Q: The target is a DnaK suppressor protein-like sequence from Desulfuromonas, possibly a single domain of the full protein: MNKSQRQRIKRRIEAQLTCFERQARQGQLSRGDLLRSFRLRSALARVDSESFGRCLRCEQPLNFDLLQNHPERMICGECLNRS

The starting design is a 94-residue helical minibinder: NKEREKHAEKIRKLYEKFTKEFKKLKDKMDPNLFKVSEDFFKLLKDMGYSDVEVVVEFLKDLLDLLSKEYIKKLEKLENKIEKELEKIKEIDAQ

Predicted complex (target, then binder):
């Protein structure tokens, strides 16, 4: 993943986390939102690493279009189907 | 139901053990990732472990994020928590 692609993903993570912070102040976070928030925060912590954008189980690259829409994604569809 | 509460209490104790073992990995992982994980441990504790399925999914995410060379004890604890959750699910399905 090149630097431009990485910056676009980073901006999307930051935007979604800002949305969660607003929802939290309004008391509107669901339980599913809590886990997704953790996944987004962990993705942000890793976004500048060379391993970011790879499946945590098989190390295959994640699809860039998938990451743009779901930057919290950590596991590829194939590994999810195996479990 | 006393049996359900027994399994829930076991999960609480196992989660505290998991947290204690996880903290030993502070110097073995990315500091920012460690902080994010610690904050979420505290959040779930402050909520009183009310959603065990979220707890289990969080612990599974942590195991995926950690280097496999450091996780054997943590995997064992997560497996025990998952078994207790299965017992709760069996009770709830009755």

What does the site look like?

A: Target helices supply the hydrophobic L34, L35 and F38 among the arginines R31, R39, R41 and R46, along with the small S42 and A45. Loops add L56, R57, M74 and I75. The binder faces this greasy, positively charged surface with helices 2 and 3 and the loop between them. All structures and binding outcomes here are computed, not measured.

Q: Taking the starting design as the baseline, what does D51L do in the binder's loop?

A: It is predicted to weaken binding greatly. D51 lies against the target's R31 and forms a salt bridge with it, whereas the mutant has no reliable bound pose. Leucine is similar in size but uncharged, so the lost pairing is a plausible cause.

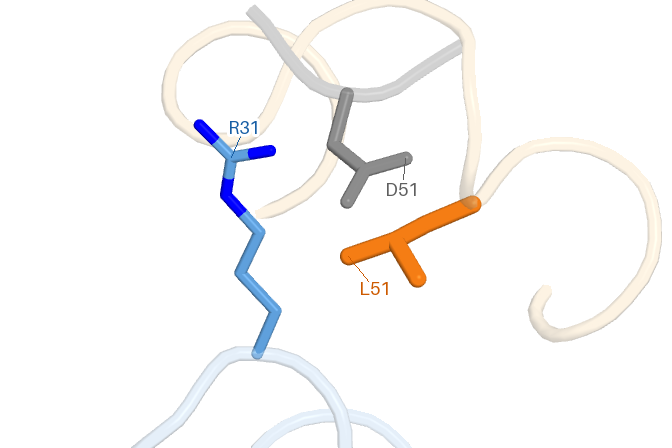
D51L overlaid on the baseline pose beside R31, with the old side chain gray, the new one orange and target residues blue. These views use one predicted model apiece and draw its polar contacts as dashes; the discussion ignores those that don't recur across predictions.

Q: What about F40W, in helix 2?

A: Predicted affinity falls steeply. F40 rests on the target's L34 and F38, a natural hydrophobic match, and with tryptophan the complex cannot be modelled confidently. The larger double ring may not fit the space that phenylalanine fills.

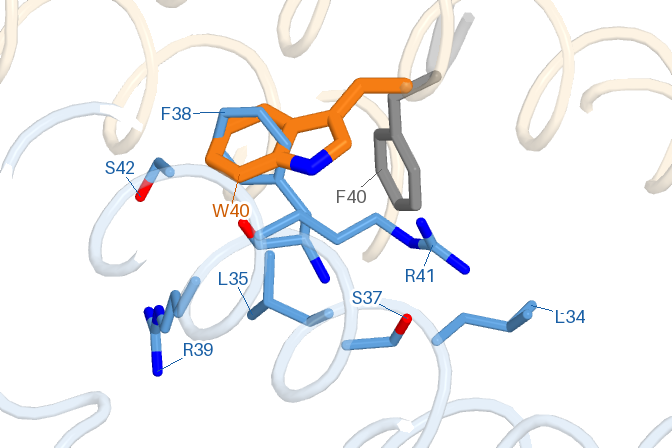
F40W superimposed on the baseline pose, with target residues including L34 and F38.

Q: Back in the loop, how does D51P fare?

A: It comes out far behind in the prediction, with no dependable placement on the target. Proline also restricts the backbone, but what it shares with leucine is an inability to form aspartate's salt bridge to the target's R31. That suggests the charge matters here.

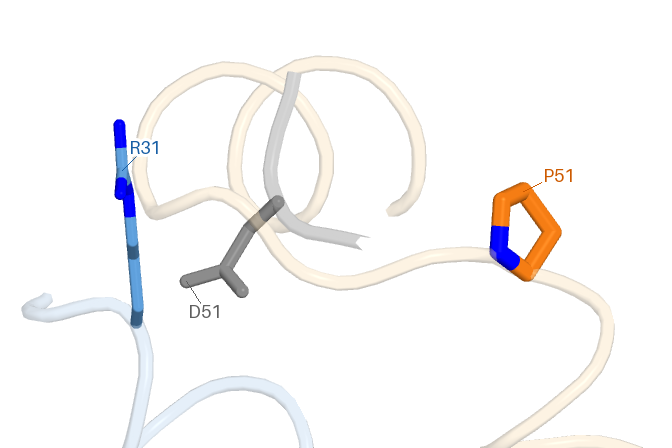
D51P overlaid on the baseline pose next to the target's R31.

Q: And E57I, in helix 3?

A: This mutant is a much poorer predicted binder. E57 leans on the target's L35, so a hydrophobic replacement might seem suitable, yet no convincing pose emerges. The target's R39 is also nearby. Glutamate may suit the spot because it offers both a flexible carbon chain for the leucine and an acidic tip for the arginine.

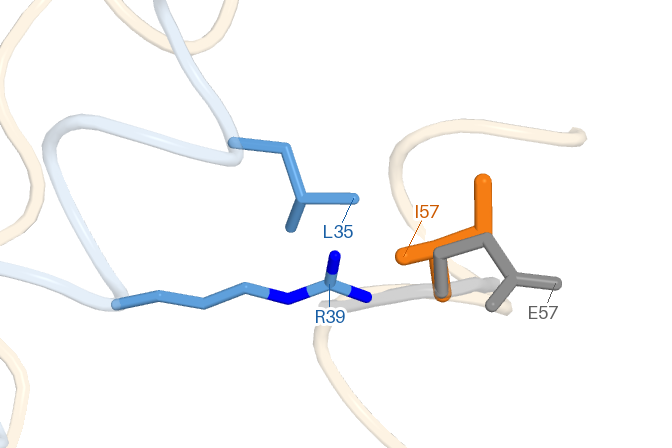
E57I set onto the baseline pose, with the target's L35 and R39.

Q: What happens with D61E, a turn further along?

A: Predicted binding is sharply reduced. D61 touches the target's F38 and M74 and makes a salt bridge with R39, while the mutant's position on the target is uncertain. Glutamate keeps the charge, so its extra methylene presumably crowds the spot or misplaces the carboxylate.

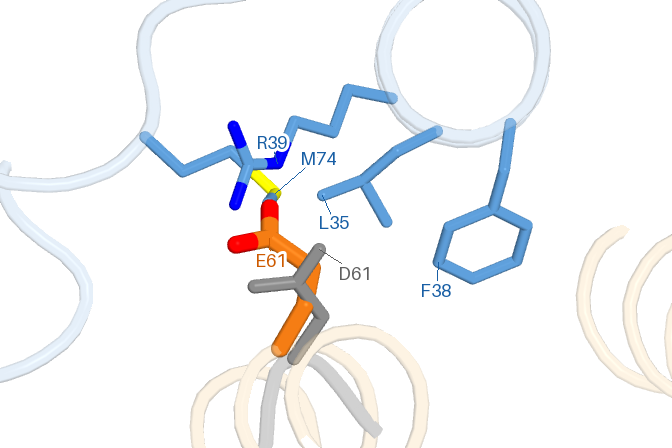
D61E overlaid on the baseline pose among the target's L35, F38, R39 and M74.

Q: How about E90K, in helix 4?

A: Predicted affinity rises, and this mutant becomes the baseline. Neither glutamate nor lysine makes a lasting contact with the target, so the contacts do not explain the gain. The charge reversal could act indirectly through the binder's own helices, but that is a guess.

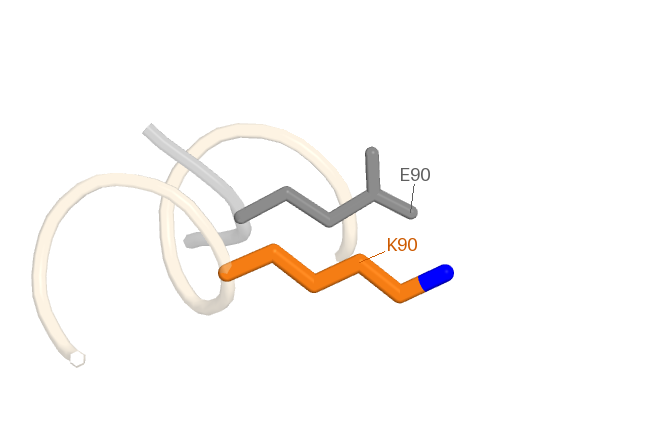
E90K in close-up, with no target residue near enough to be drawn.

Q: With K90 in place, what does D51L do?

A: It again comes out far behind in the prediction. D51 still pairs with the target's R31 in this baseline, and leucine again leaves the complex without a trustworthy pose. The apparent need for that salt bridge holds in both backgrounds.

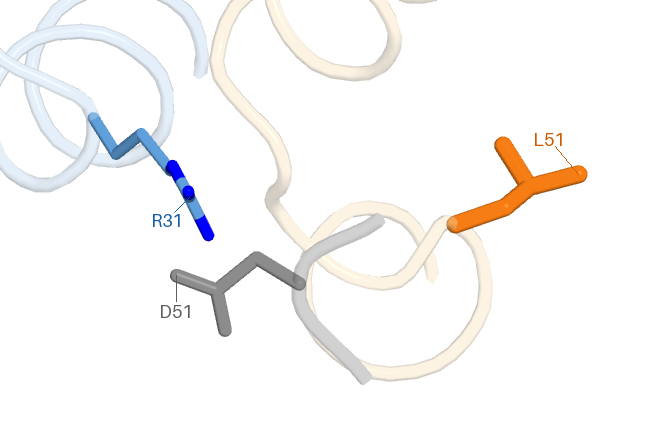
D51L superimposed on the baseline pose beside the target's R31.

Q: What is the effect of L65S, in helix 3?

A: The mutation is predicted to weaken binding severely. L65 nestles among the target's F38, R46, L56 and M74, spanning the helical and loop parts of the site. With serine, the binding arrangement is no longer well defined. A small polar side chain probably leaves this largely hydrophobic hollow unfilled.

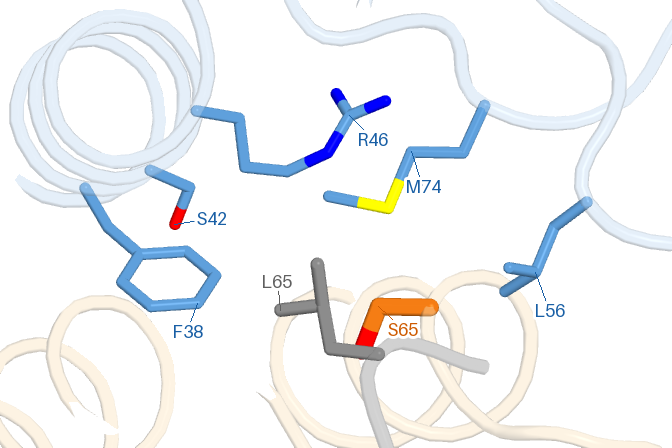
L65S with the target's F38, S42, R46, L56 and M74.

Q: And M47F, in helix 2?

A: Predicted binding is essentially unchanged, so the baseline keeps methionine. M47 touches the target's L34, while phenylalanine finds no consistent partner on the target. Since losing that contact costs little, it appears to be peripheral.

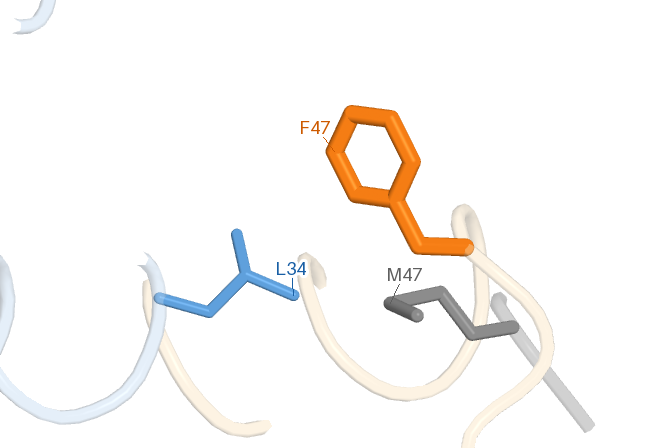
M47F near the target's L34.

Q: What does E53D do, in helix 3?

A: Predicted affinity stays about level, and the mutation is not kept. Neither side chain engages the target steadily in these models. Shortening the acid while keeping its charge evidently disturbs little.

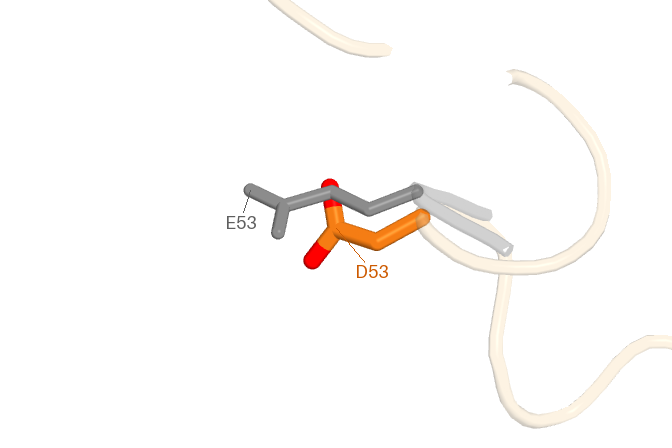
E53D in close-up, with no target residue within drawing range.

Q: How does F58E fare, in the same helix?

A: It is a far poorer predicted binder. The ring of F58 sits against the target's F38, and the glutamate mutant cannot be placed with confidence. Despite the site's many arginines, this position faces a hydrophobic patch, where burying a charge in place of a ring is likely to be costly.

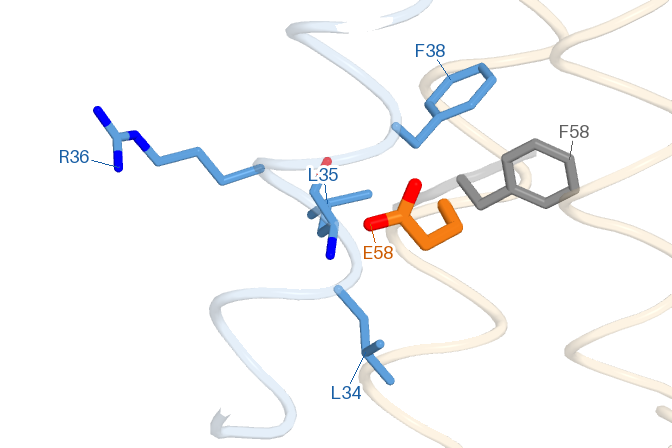
F58E overlaid on the baseline pose, with the target's L34, L35, R36 and F38.

Q: What about L33D, in helix 2?

A: Predicted affinity drops a long way. L33 covers the target's S42, close to A45 and R46, and aspartate yields no credible pose. Leucine probably provides a nonpolar cover for these small residues, and the nearby arginine seems unable to compensate for its loss. Aspartate is also less favorable in a helix.

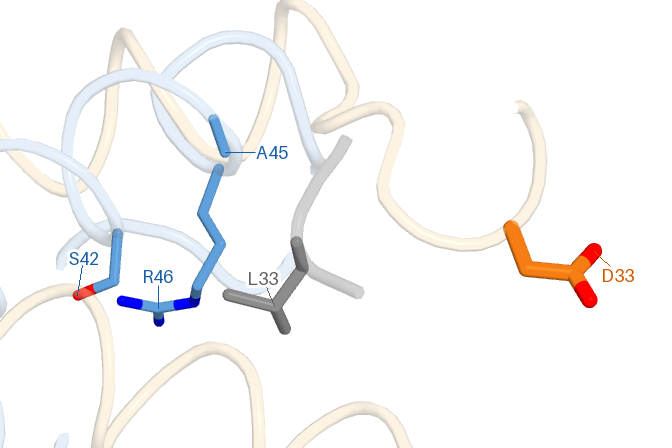
L33D set onto the baseline pose, with the target's S42, A45 and R46.

Q: How does D61E behave in the K90 background?

A: Once more, predicted binding is greatly reduced. In this baseline D61 fits against the target's F38, R39 and M74 and keeps its salt bridge to R39. The longer acid again gives an uncertain complex, which supports the idea that reach matters as well as charge.

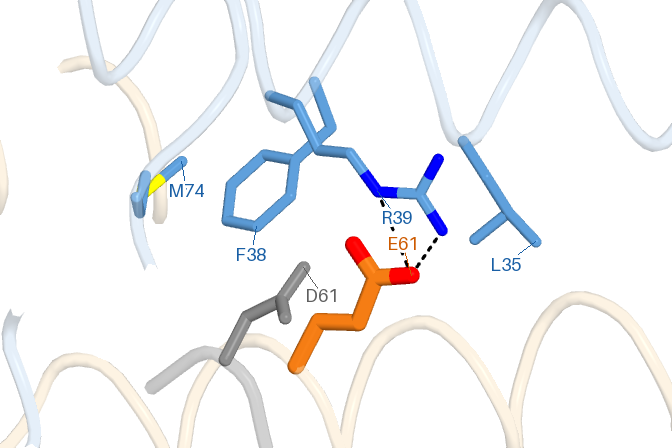
D61E with the target's L35, F38, R39 and M74.

Q: And a smaller residue there, D61S?

A: That mutant comes out far behind in the prediction too, without a settled pose. Serine should not crowd anything, but it cannot form the salt bridge to the target's R39. Together with the glutamate results, this suggests that the position needs both a negative charge and a short side chain.

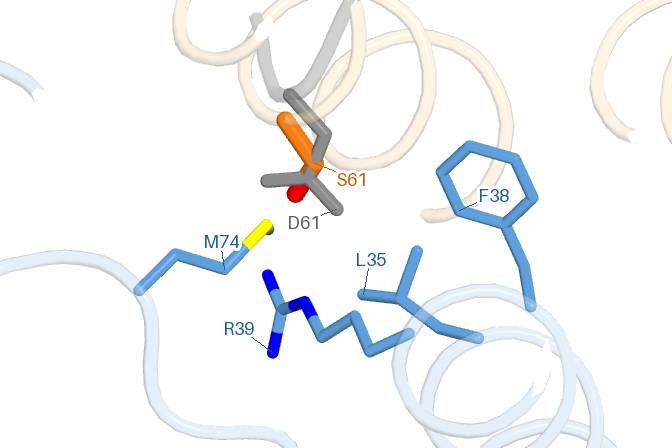
D61S overlaid on the baseline pose among the target's L35, F38, R39 and M74.

Q: What does D64L do, further along helix 3?

A: It is predicted to strengthen binding, and it joins E90K in the baseline. D64 touches the target's L56, R57 and I75, with a salt bridge to R57. Leucine gives up the arginine entirely and keeps L56 and I75. Matching those two aliphatic side chains with a third is apparently worth more than the charge pair.

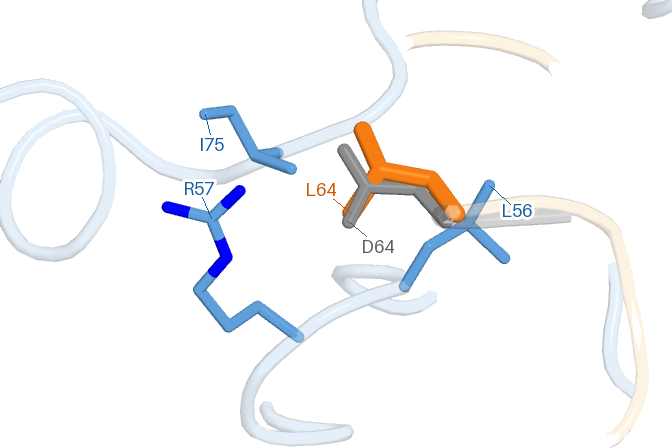
D64L beside the target's L56, R57 and I75.

Q: With L64 present, what is the effect of E53D?

A: Predicted binding is about the same, so glutamate stays. In this baseline E53 forms a salt bridge with the target's R31, and aspartate forms it too. Arginine's long, flexible side chain can presumably meet either acid here, in contrast to the strict length preference at binder position 61.

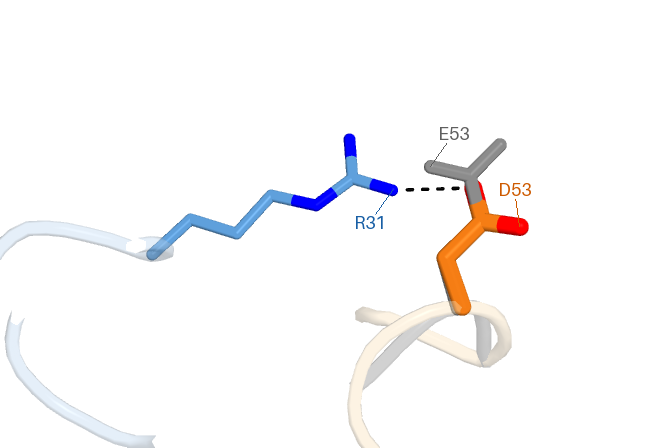
E53D next to the target's R31.

Q: How about L59M, also in helix 3?

A: The mutant comes out roughly even in the prediction and is not carried forward. Neither leucine nor methionine has a persistent contact with the target. The two are similar in size and hydrophobicity, so any packing role within the binder is probably preserved.

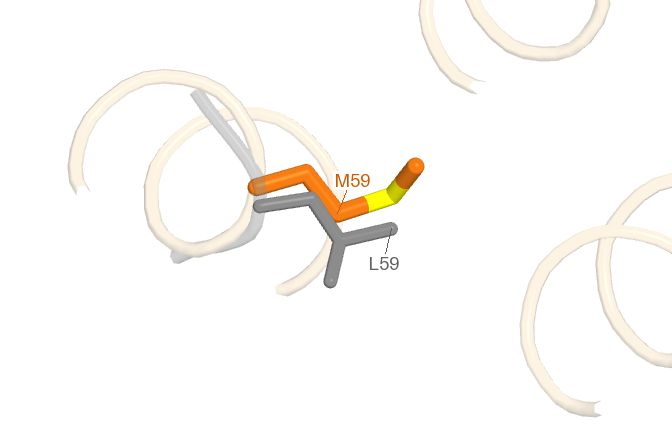
L59M in close-up, with no target residue close enough to show.

Q: What happens with V36F, in helix 2?

A: Predicted affinity falls heavily, and valine stays. V36 tucks against the target's F38 and R41, but phenylalanine retains only R41. The binder's D61, over on helix 3, also loses touch with the target's F38. The bulky ring seems to disturb the fit around that central residue, with effects beyond its own position.

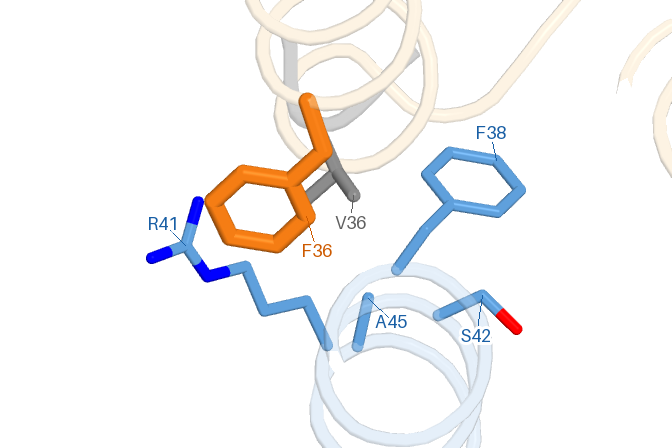
V36F with the target's F38, R41, S42 and A45.

Q: Which design is best overall?

A: The D64L/E90K mutant is a far better predicted binder than the starting design, and its interface is modelled with confidence. Each mutation gives a predicted gain as a single step, though only L64 touches the target. In this model the binder's E57 also joins D61 in forming a salt bridge to the target's R39.

The final sequence is: NKEREKHAEKIRKLYEKFTKEFKKLKDKMDPNLFKVSEDFFKLLKDMGYSDVEVVVEFLKDLLLLLSKEYIKKLEKLENKIEKELEKIKKIDAQ

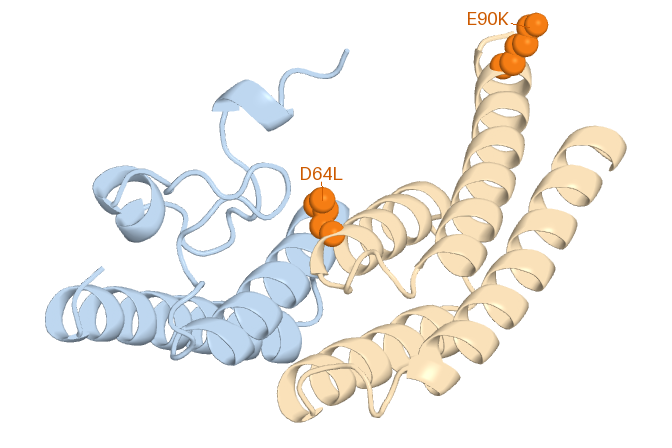
The whole final complex, with the target pale blue, the binder pale orange and the changed side chains, L64 and K90, as orange spheres.

Q: What does this target want from a binder?

A: The predictions favor a closely fitted hydrophobic core around the target's F38, built from the binder's V36, F40, F58 and L65. That surface is extended by leucine at binder position 33, over the target's S42, and leucine at 64, against the target's L56 and I75.

They also favor acids in particular places: the binder's D51 for the target's R31, and its E57 and short D61 for the target's R39. Binder position 53 accepts either acid, positions 47 and 59 tolerate the hydrophobic swaps tried, and lysine is preferred at 90 for reasons that remain unclear.

The predictions argue against bulkier rings at binder positions 36 and 40, acids at 33 and 58, a small polar residue at 65, removing the charge at 51, 57 or 61, and lengthening the acid at 61. Nor does every arginine need a partner: beside the target's R57, hydrophobic packing is favored over the salt bridge.